# Side-chain edits in a minibinder against a DsbA family protein

The target is a DsbA family protein from Streptantibioticus silvisoli.

Target sequence: MNDAPRNDAASPAVLEFWCELQCTDCRASLEDLRALRARYGDALDIRLRHFPLAKHAQAYPAAEAAEEAFTQGAGWPFTEAVLSRAEELASGGQRLLVKIAEEVGLDAEELDTALVDGRHMLTVDADEAEGRAIGVTGTPTYVIDGVRLDGGQNMEGLRERIEEIADRLLGRA

Starting binder sequence: SEEAERLRRRSRALLAALSEVEDEVSRIALESGDDDEVDQAPADYEEYRYAVHAEVREILERLAQ

Every structure and effect described here comes from computational prediction, and none is measured.

## L15V+A41E

Predicted binding is weaker for L15V+A41E, so the starting design remains the incumbent, the best design so far. Binder L15, in helix 1, rests against target V116 and D117, while binder A41, in helix 2, forms a backbone-to-backbone hydrogen bond with target K55. The mutant cannot be placed reliably on the target, and either edit could be responsible.

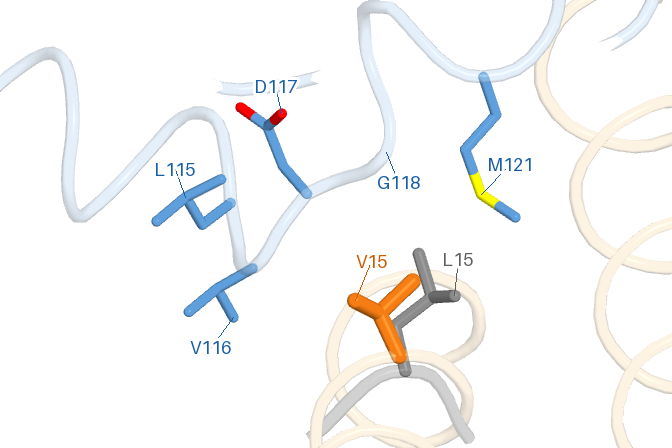
L15V near target V116, D117 and M121, with the old side chain in gray, the new one in orange and target residues in blue. These views use one predicted model apiece and draw its polar contacts as dashes; the text counts only contacts that most of the models share.

## E46N

E46N leaves predicted binding about the same and is not kept. In helix 2, the asparagine preserves the glutamate's packing against target loop residue A54 and adds a hydrogen bond to its backbone. Binder L30 and Q40 lose contact with target A90 and K55, respectively, which may offset that gain.

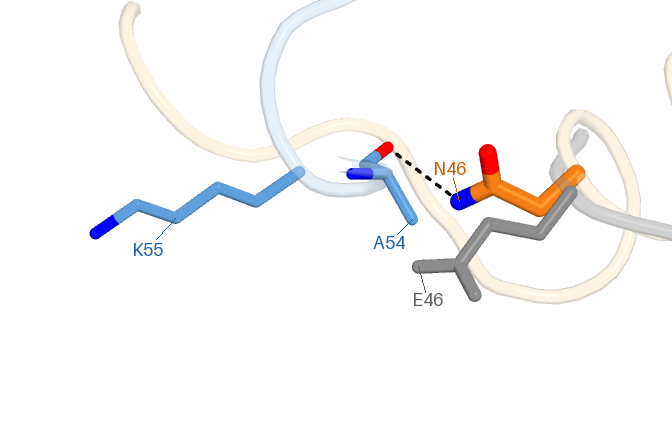
E46N beside target A54 and K55.

## E22W

With E22W, predicted binding is much weaker. Binder E22, in helix 1, lies against target A57 and P61 and has a hydrogen bond to Q58 that involves backbone atoms. The mutant has no dependable binding pose, perhaps because the large, rigid indole is hard to accommodate so close to a target helix.

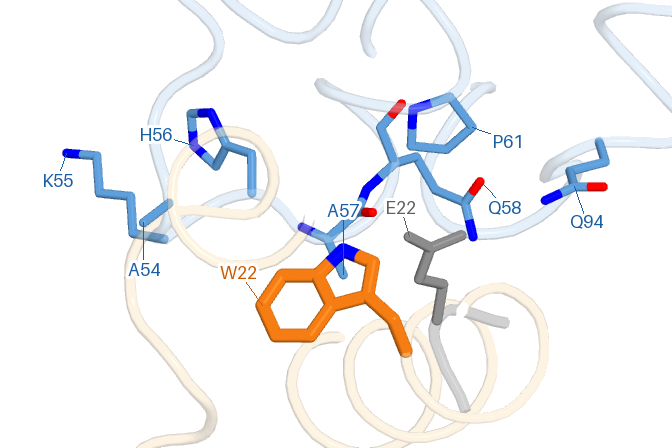
E22W, laid onto the earlier design's pose, near target A57, Q58 and P61.

## P42A+R49H

P42A+R49H makes predicted binding stronger, and this mutant becomes the incumbent. In helix 2, binder R49 only grazes target A54, Y60 and E128, whereas H49 settles against Y60. Binder P42 has no lasting contact and A42 just brushes target K55, which binder Q40 and A41 no longer engage. A compact ring may suit the tyrosine, and alanine may suit the helix better than proline, but the two effects cannot be separated.

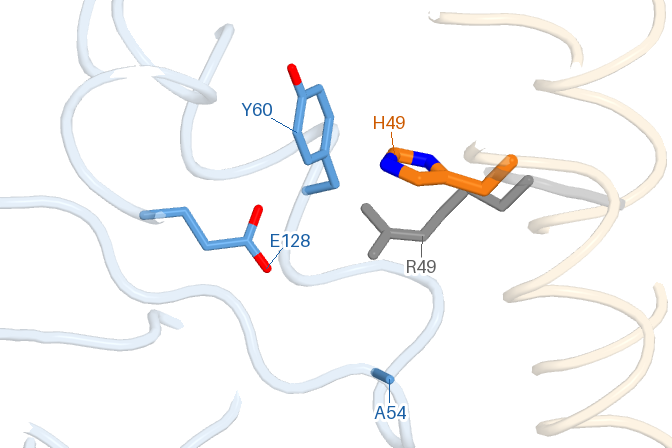
R49H among target A54, Y60 and E128.

## S11R

Predicted binding is stronger with S11R, which is carried forward. The serine in helix 1 makes no consistent contact, but the arginine reaches target D117, lying against it and hydrogen-bonding to its backbone. Its length and positive charge plausibly suit this acidic site. Binder H53 also gains a hydrogen bond to target D125, while binder L15 and S19 lose their links to target V116 and Q94.

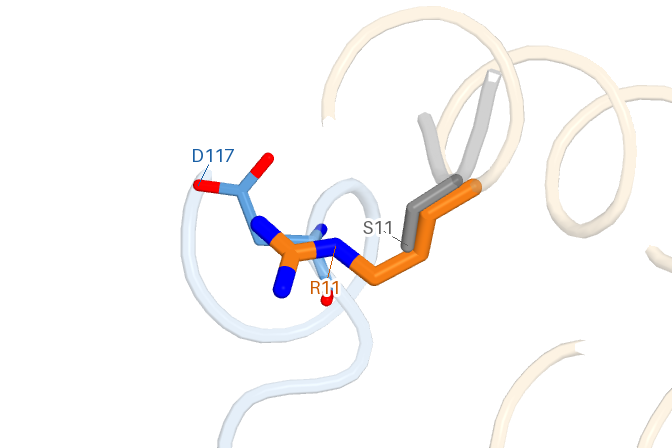
S11R next to target D117.

## R12Q

R12Q gives weaker predicted binding than the incumbent. Binder R12 skims target V116 and D117, and the glutamine skims only V116. Elsewhere, binder L15 regains target V116, and binder S19 and E22 hydrogen-bond to target Q94. These gains do not explain the decline, which may reflect the loss of a positive charge near D117.

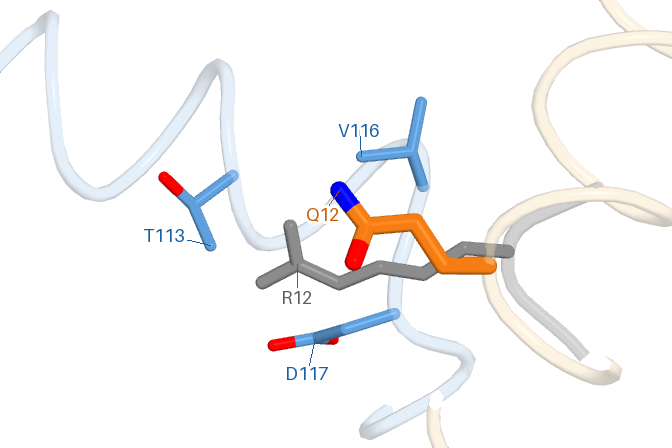
R12Q near target T113, V116 and D117.

## R12E

For R12E, predicted binding is also weaker. The glutamate keeps no regular contact with the target, and binder L60 comes away from target L122. Both neutralizing and reversing the charge at position 12 are unfavorable, suggesting that arginine helps electrostatically despite its light contact.

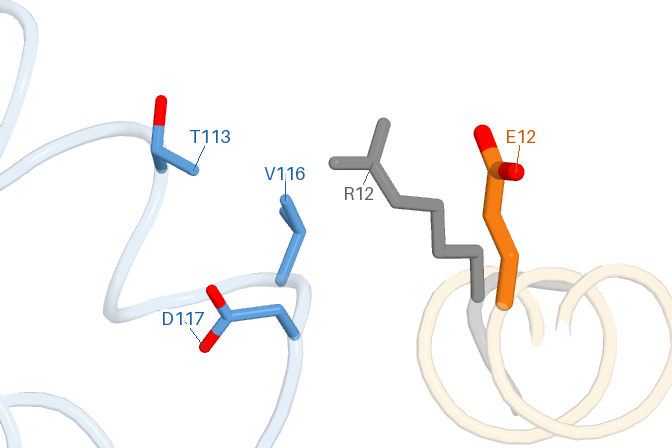
R12E near target T113, V116 and D117.

## R11K+H53F

The mutant R11K+H53F has much weaker predicted binding and no reliable pose. In the incumbent, binder R11 engages target D117, and binder H53, in helix 2, sits against target Y60 and M121 while hydrogen-bonding to D125. Lysine retains the charge but lacks arginine's guanidinium group, and phenylalanine retains a ring but cannot supply that hydrogen bond. Either loss could matter.

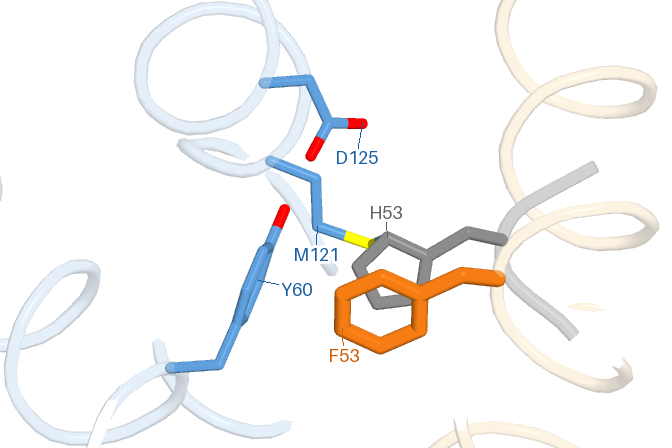
H53F among target Y60, M121 and D125.

## A13E+L60F

A13E+L60F yields stronger predicted binding and replaces the incumbent. Neither alanine nor glutamate at binder position 13 has a persistent target contact. Near the end of helix 2, binder L60 touches target L122, whereas F60 covers both M121 and L122. Fuller coverage of this hydrophobic patch is a plausible explanation, although neither edit is tested alone.

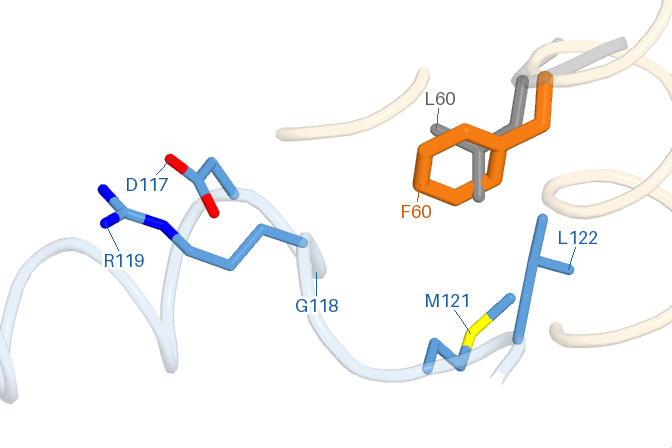
L60F beside target G118, M121 and L122.

## H53Q

Predicted binding becomes weaker with H53Q. The glutamine still hydrogen-bonds to target D125 and now rests against it, but gives up the histidine's packing on target Y60 and M121. Binder F60 also loses M121 as binder L15 gains it, and binder Y50 loses a hydrogen bond to target E128. The bond to D125 seems insufficient without the ring's packing.

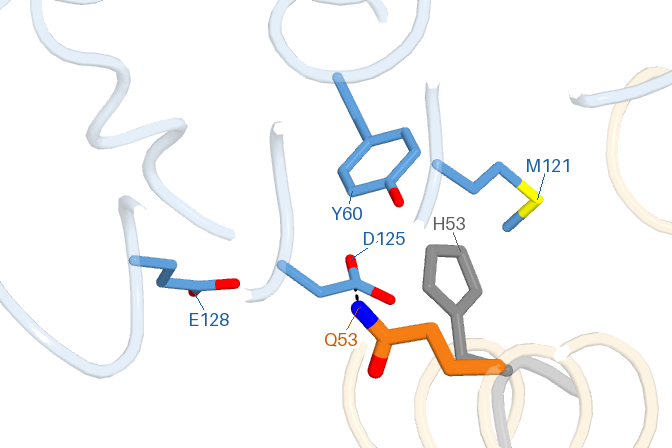
H53Q among target Y60, M121, D125 and E128.

## S26M

S26M leads to much weaker predicted binding. Binder S26, in helix 1, hydrogen-bonds to target Q58 and sits against A90. Methionine removes the hydroxyl and adds length where space is probably limited, and no convincing bound arrangement emerges.

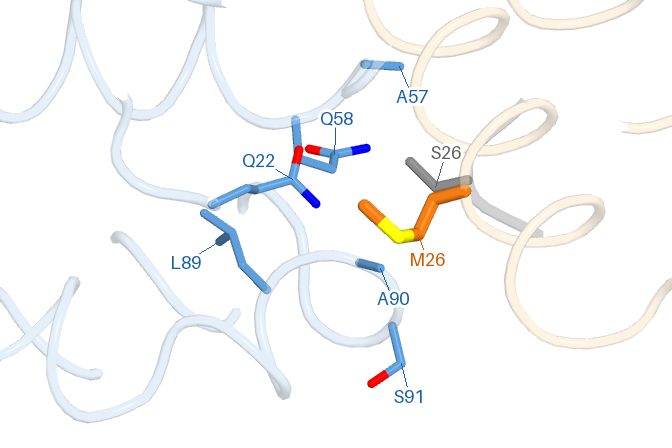
S26M, laid onto the earlier design's pose, near target A57, Q58 and A90.

## R12S+E22Y

For R12S+E22Y, predicted binding is much weaker, and the pose is uncertain. The edits replace binder R12, which now rests on target V116, and binder E22, which contacts target A57, Q58 and P61. Earlier mutants suggest that both losing the arginine and placing a large ring at position 22 are costly, but this pair does not reveal their shares.

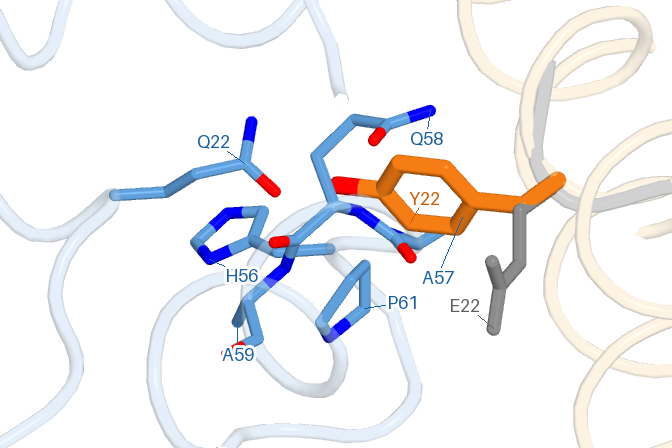
E22Y, laid onto the earlier design's pose, near target A57, Q58 and P61.

## S26Y

With S26Y, predicted binding is much weaker, and the model finds no trustworthy placement. Tyrosine has a hydroxyl, as serine does, but carries it at the far end of a ring. It probably cannot reproduce serine's close fit against target Q58 and A90.

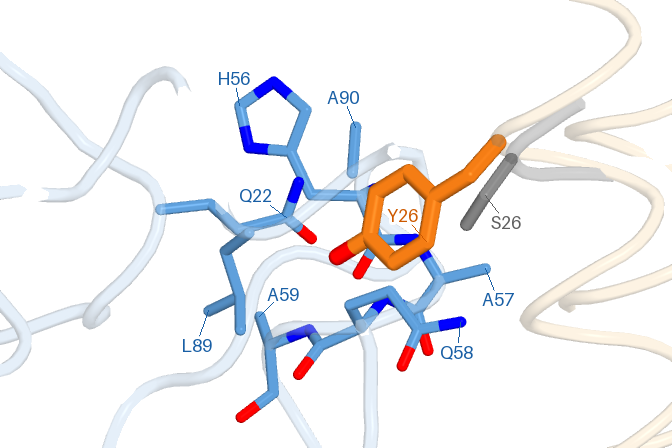
S26Y, laid onto the earlier design's pose, near target Q58, L89 and A90.

## S26Q

S26Q likewise makes predicted binding much weaker. The glutamine hydrogen-bonds to the backbone of target A57 in place of serine's contacts with Q58 and A90. Binder L30 also leaves target A90, though binder S19 gains a hydrogen bond to target Q94. Since hydrophobic, aromatic and polar replacements all fare poorly, size is the likely constraint.

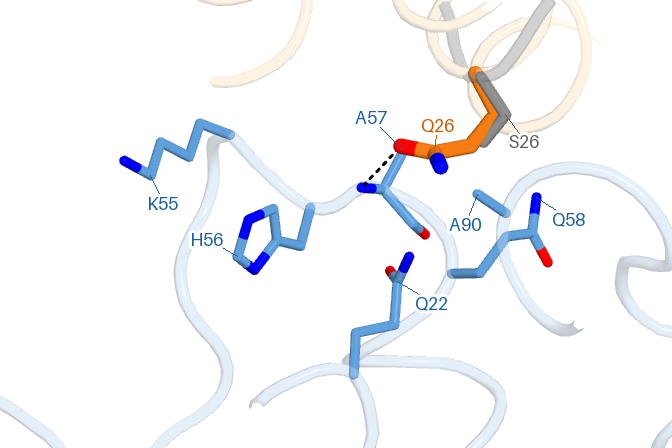
S26Q beside target A57, Q58 and A90.

## E22V

Predicted binding is stronger for E22V, the new incumbent. Valine nestles against target A57 and Q58, giving up the P61 contact and the backbone hydrogen bond to Q58. Binder A42 also loses contact with target K55. A compact, nonpolar side chain may fit here while avoiding the cost of partly burying a charge.

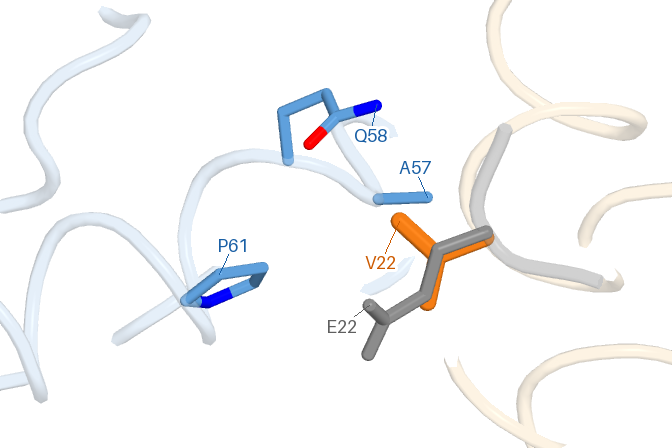
E22V beside target A57, Q58 and P61.

## H49V+H53V

H49V+H53V results in much weaker predicted binding, with no well-defined pose. Both binder histidines lie against target Y60, and H53 also engages M121 and D125. Valines offer neither rings nor side-chain hydrogen bonds and may be too short to fill this region, although the individual costs are unknown.

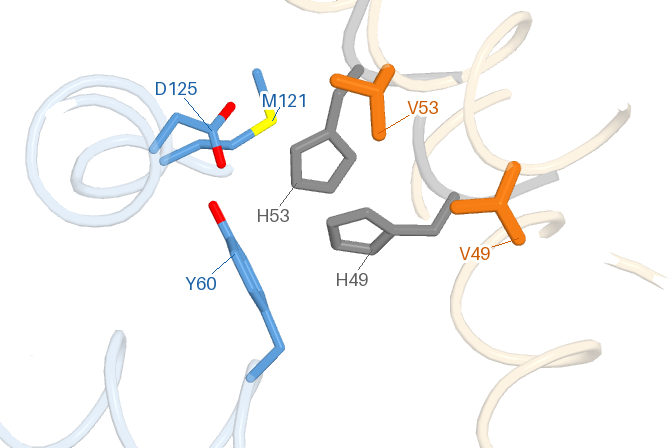
H49V+H53V, laid onto the earlier design's pose, near target Y60, M121 and D125.

## V22Y

V22Y has weaker predicted binding than the incumbent. The tyrosine trades valine's packing on target A57 and Q58 for Y60 and P61, and the backbone hydrogen bond to Q58 returns. Binder S19 also hydrogen-bonds to target Q94. A ring can therefore be accommodated, but apparently at the expense of a more useful fit against A57.

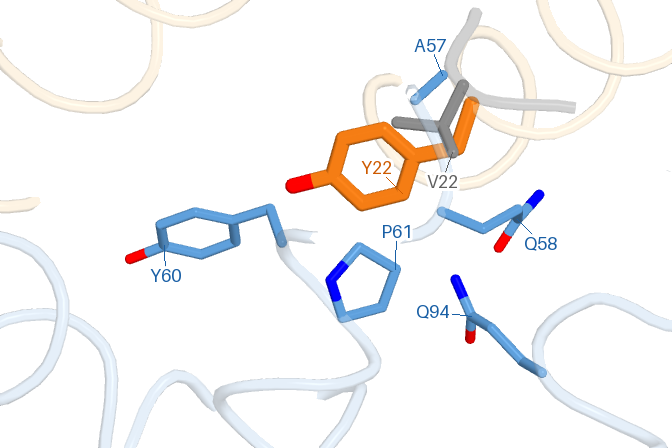
V22Y among target A57, Q58, Y60 and P61.

## Y45W

With Y45W, predicted binding is much weaker. Binder Y45, in helix 2, rests on target A57, and the tryptophan keeps that contact while adding A54. The contacts do not account for the drop, though the larger ring may fit awkwardly.

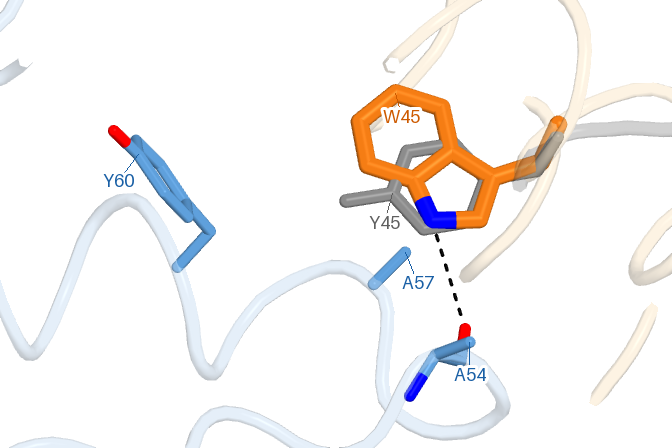
Y45W near target A54, A57 and Y60.

## The resulting design

The best design overall carries S11R+A13E+E22V+P42A+R49H+L60F. Its predicted binding is much stronger than that of the starting design, and its interface is modelled with confidence.

Final binder sequence: SEEAERLRRRRRELLAALSEVVDEVSRIALESGDDDEVDQAAADYEEYHYAVHAEVREIFERLAQ

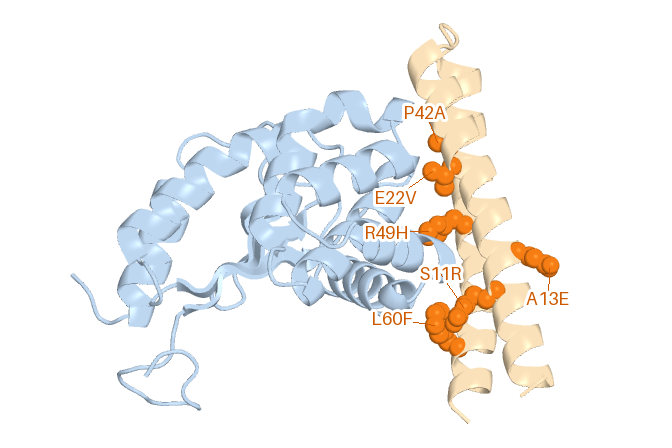
The whole final complex, with the target in pale blue, the binder in pale orange and the side chains that differ from the start as orange spheres.

## What this target wants from a binder

Around target A57, Q58 and A90, the predictions favor compact side chains on helix 1: valine at binder position 22 and serine at 26. Binder D23 adds a hydrogen bond to target Q58 and binder L30 covers target A90 and S91, though neither position is varied. Near target D117, arginine is favored at both 11 and 12.

On helix 2, the predictions favor histidine at 53, which combines packing on target Y60 and M121 with a hydrogen bond to D125. Binder H49 against target Y60 and binder F60 against target M121 and L122 also appear suitable, although each arrives with a second edit. Tyrosine is preferred to tryptophan at 45, while 46 tolerates glutamate or asparagine. Among the unedited binder residues, Y50 hydrogen-bonds to target E128 and R132, V56 rests on target M121, and R57 forms a salt bridge with target D125.

The edits to avoid, according to these predictions, are large aromatics at binder position 22, longer side chains at 26, a larger ring at 45, and loss of the positive charge at 12 or the histidine at 53. Added contacts do not by themselves make predicted binding stronger, and the fit of each side chain appears to matter more.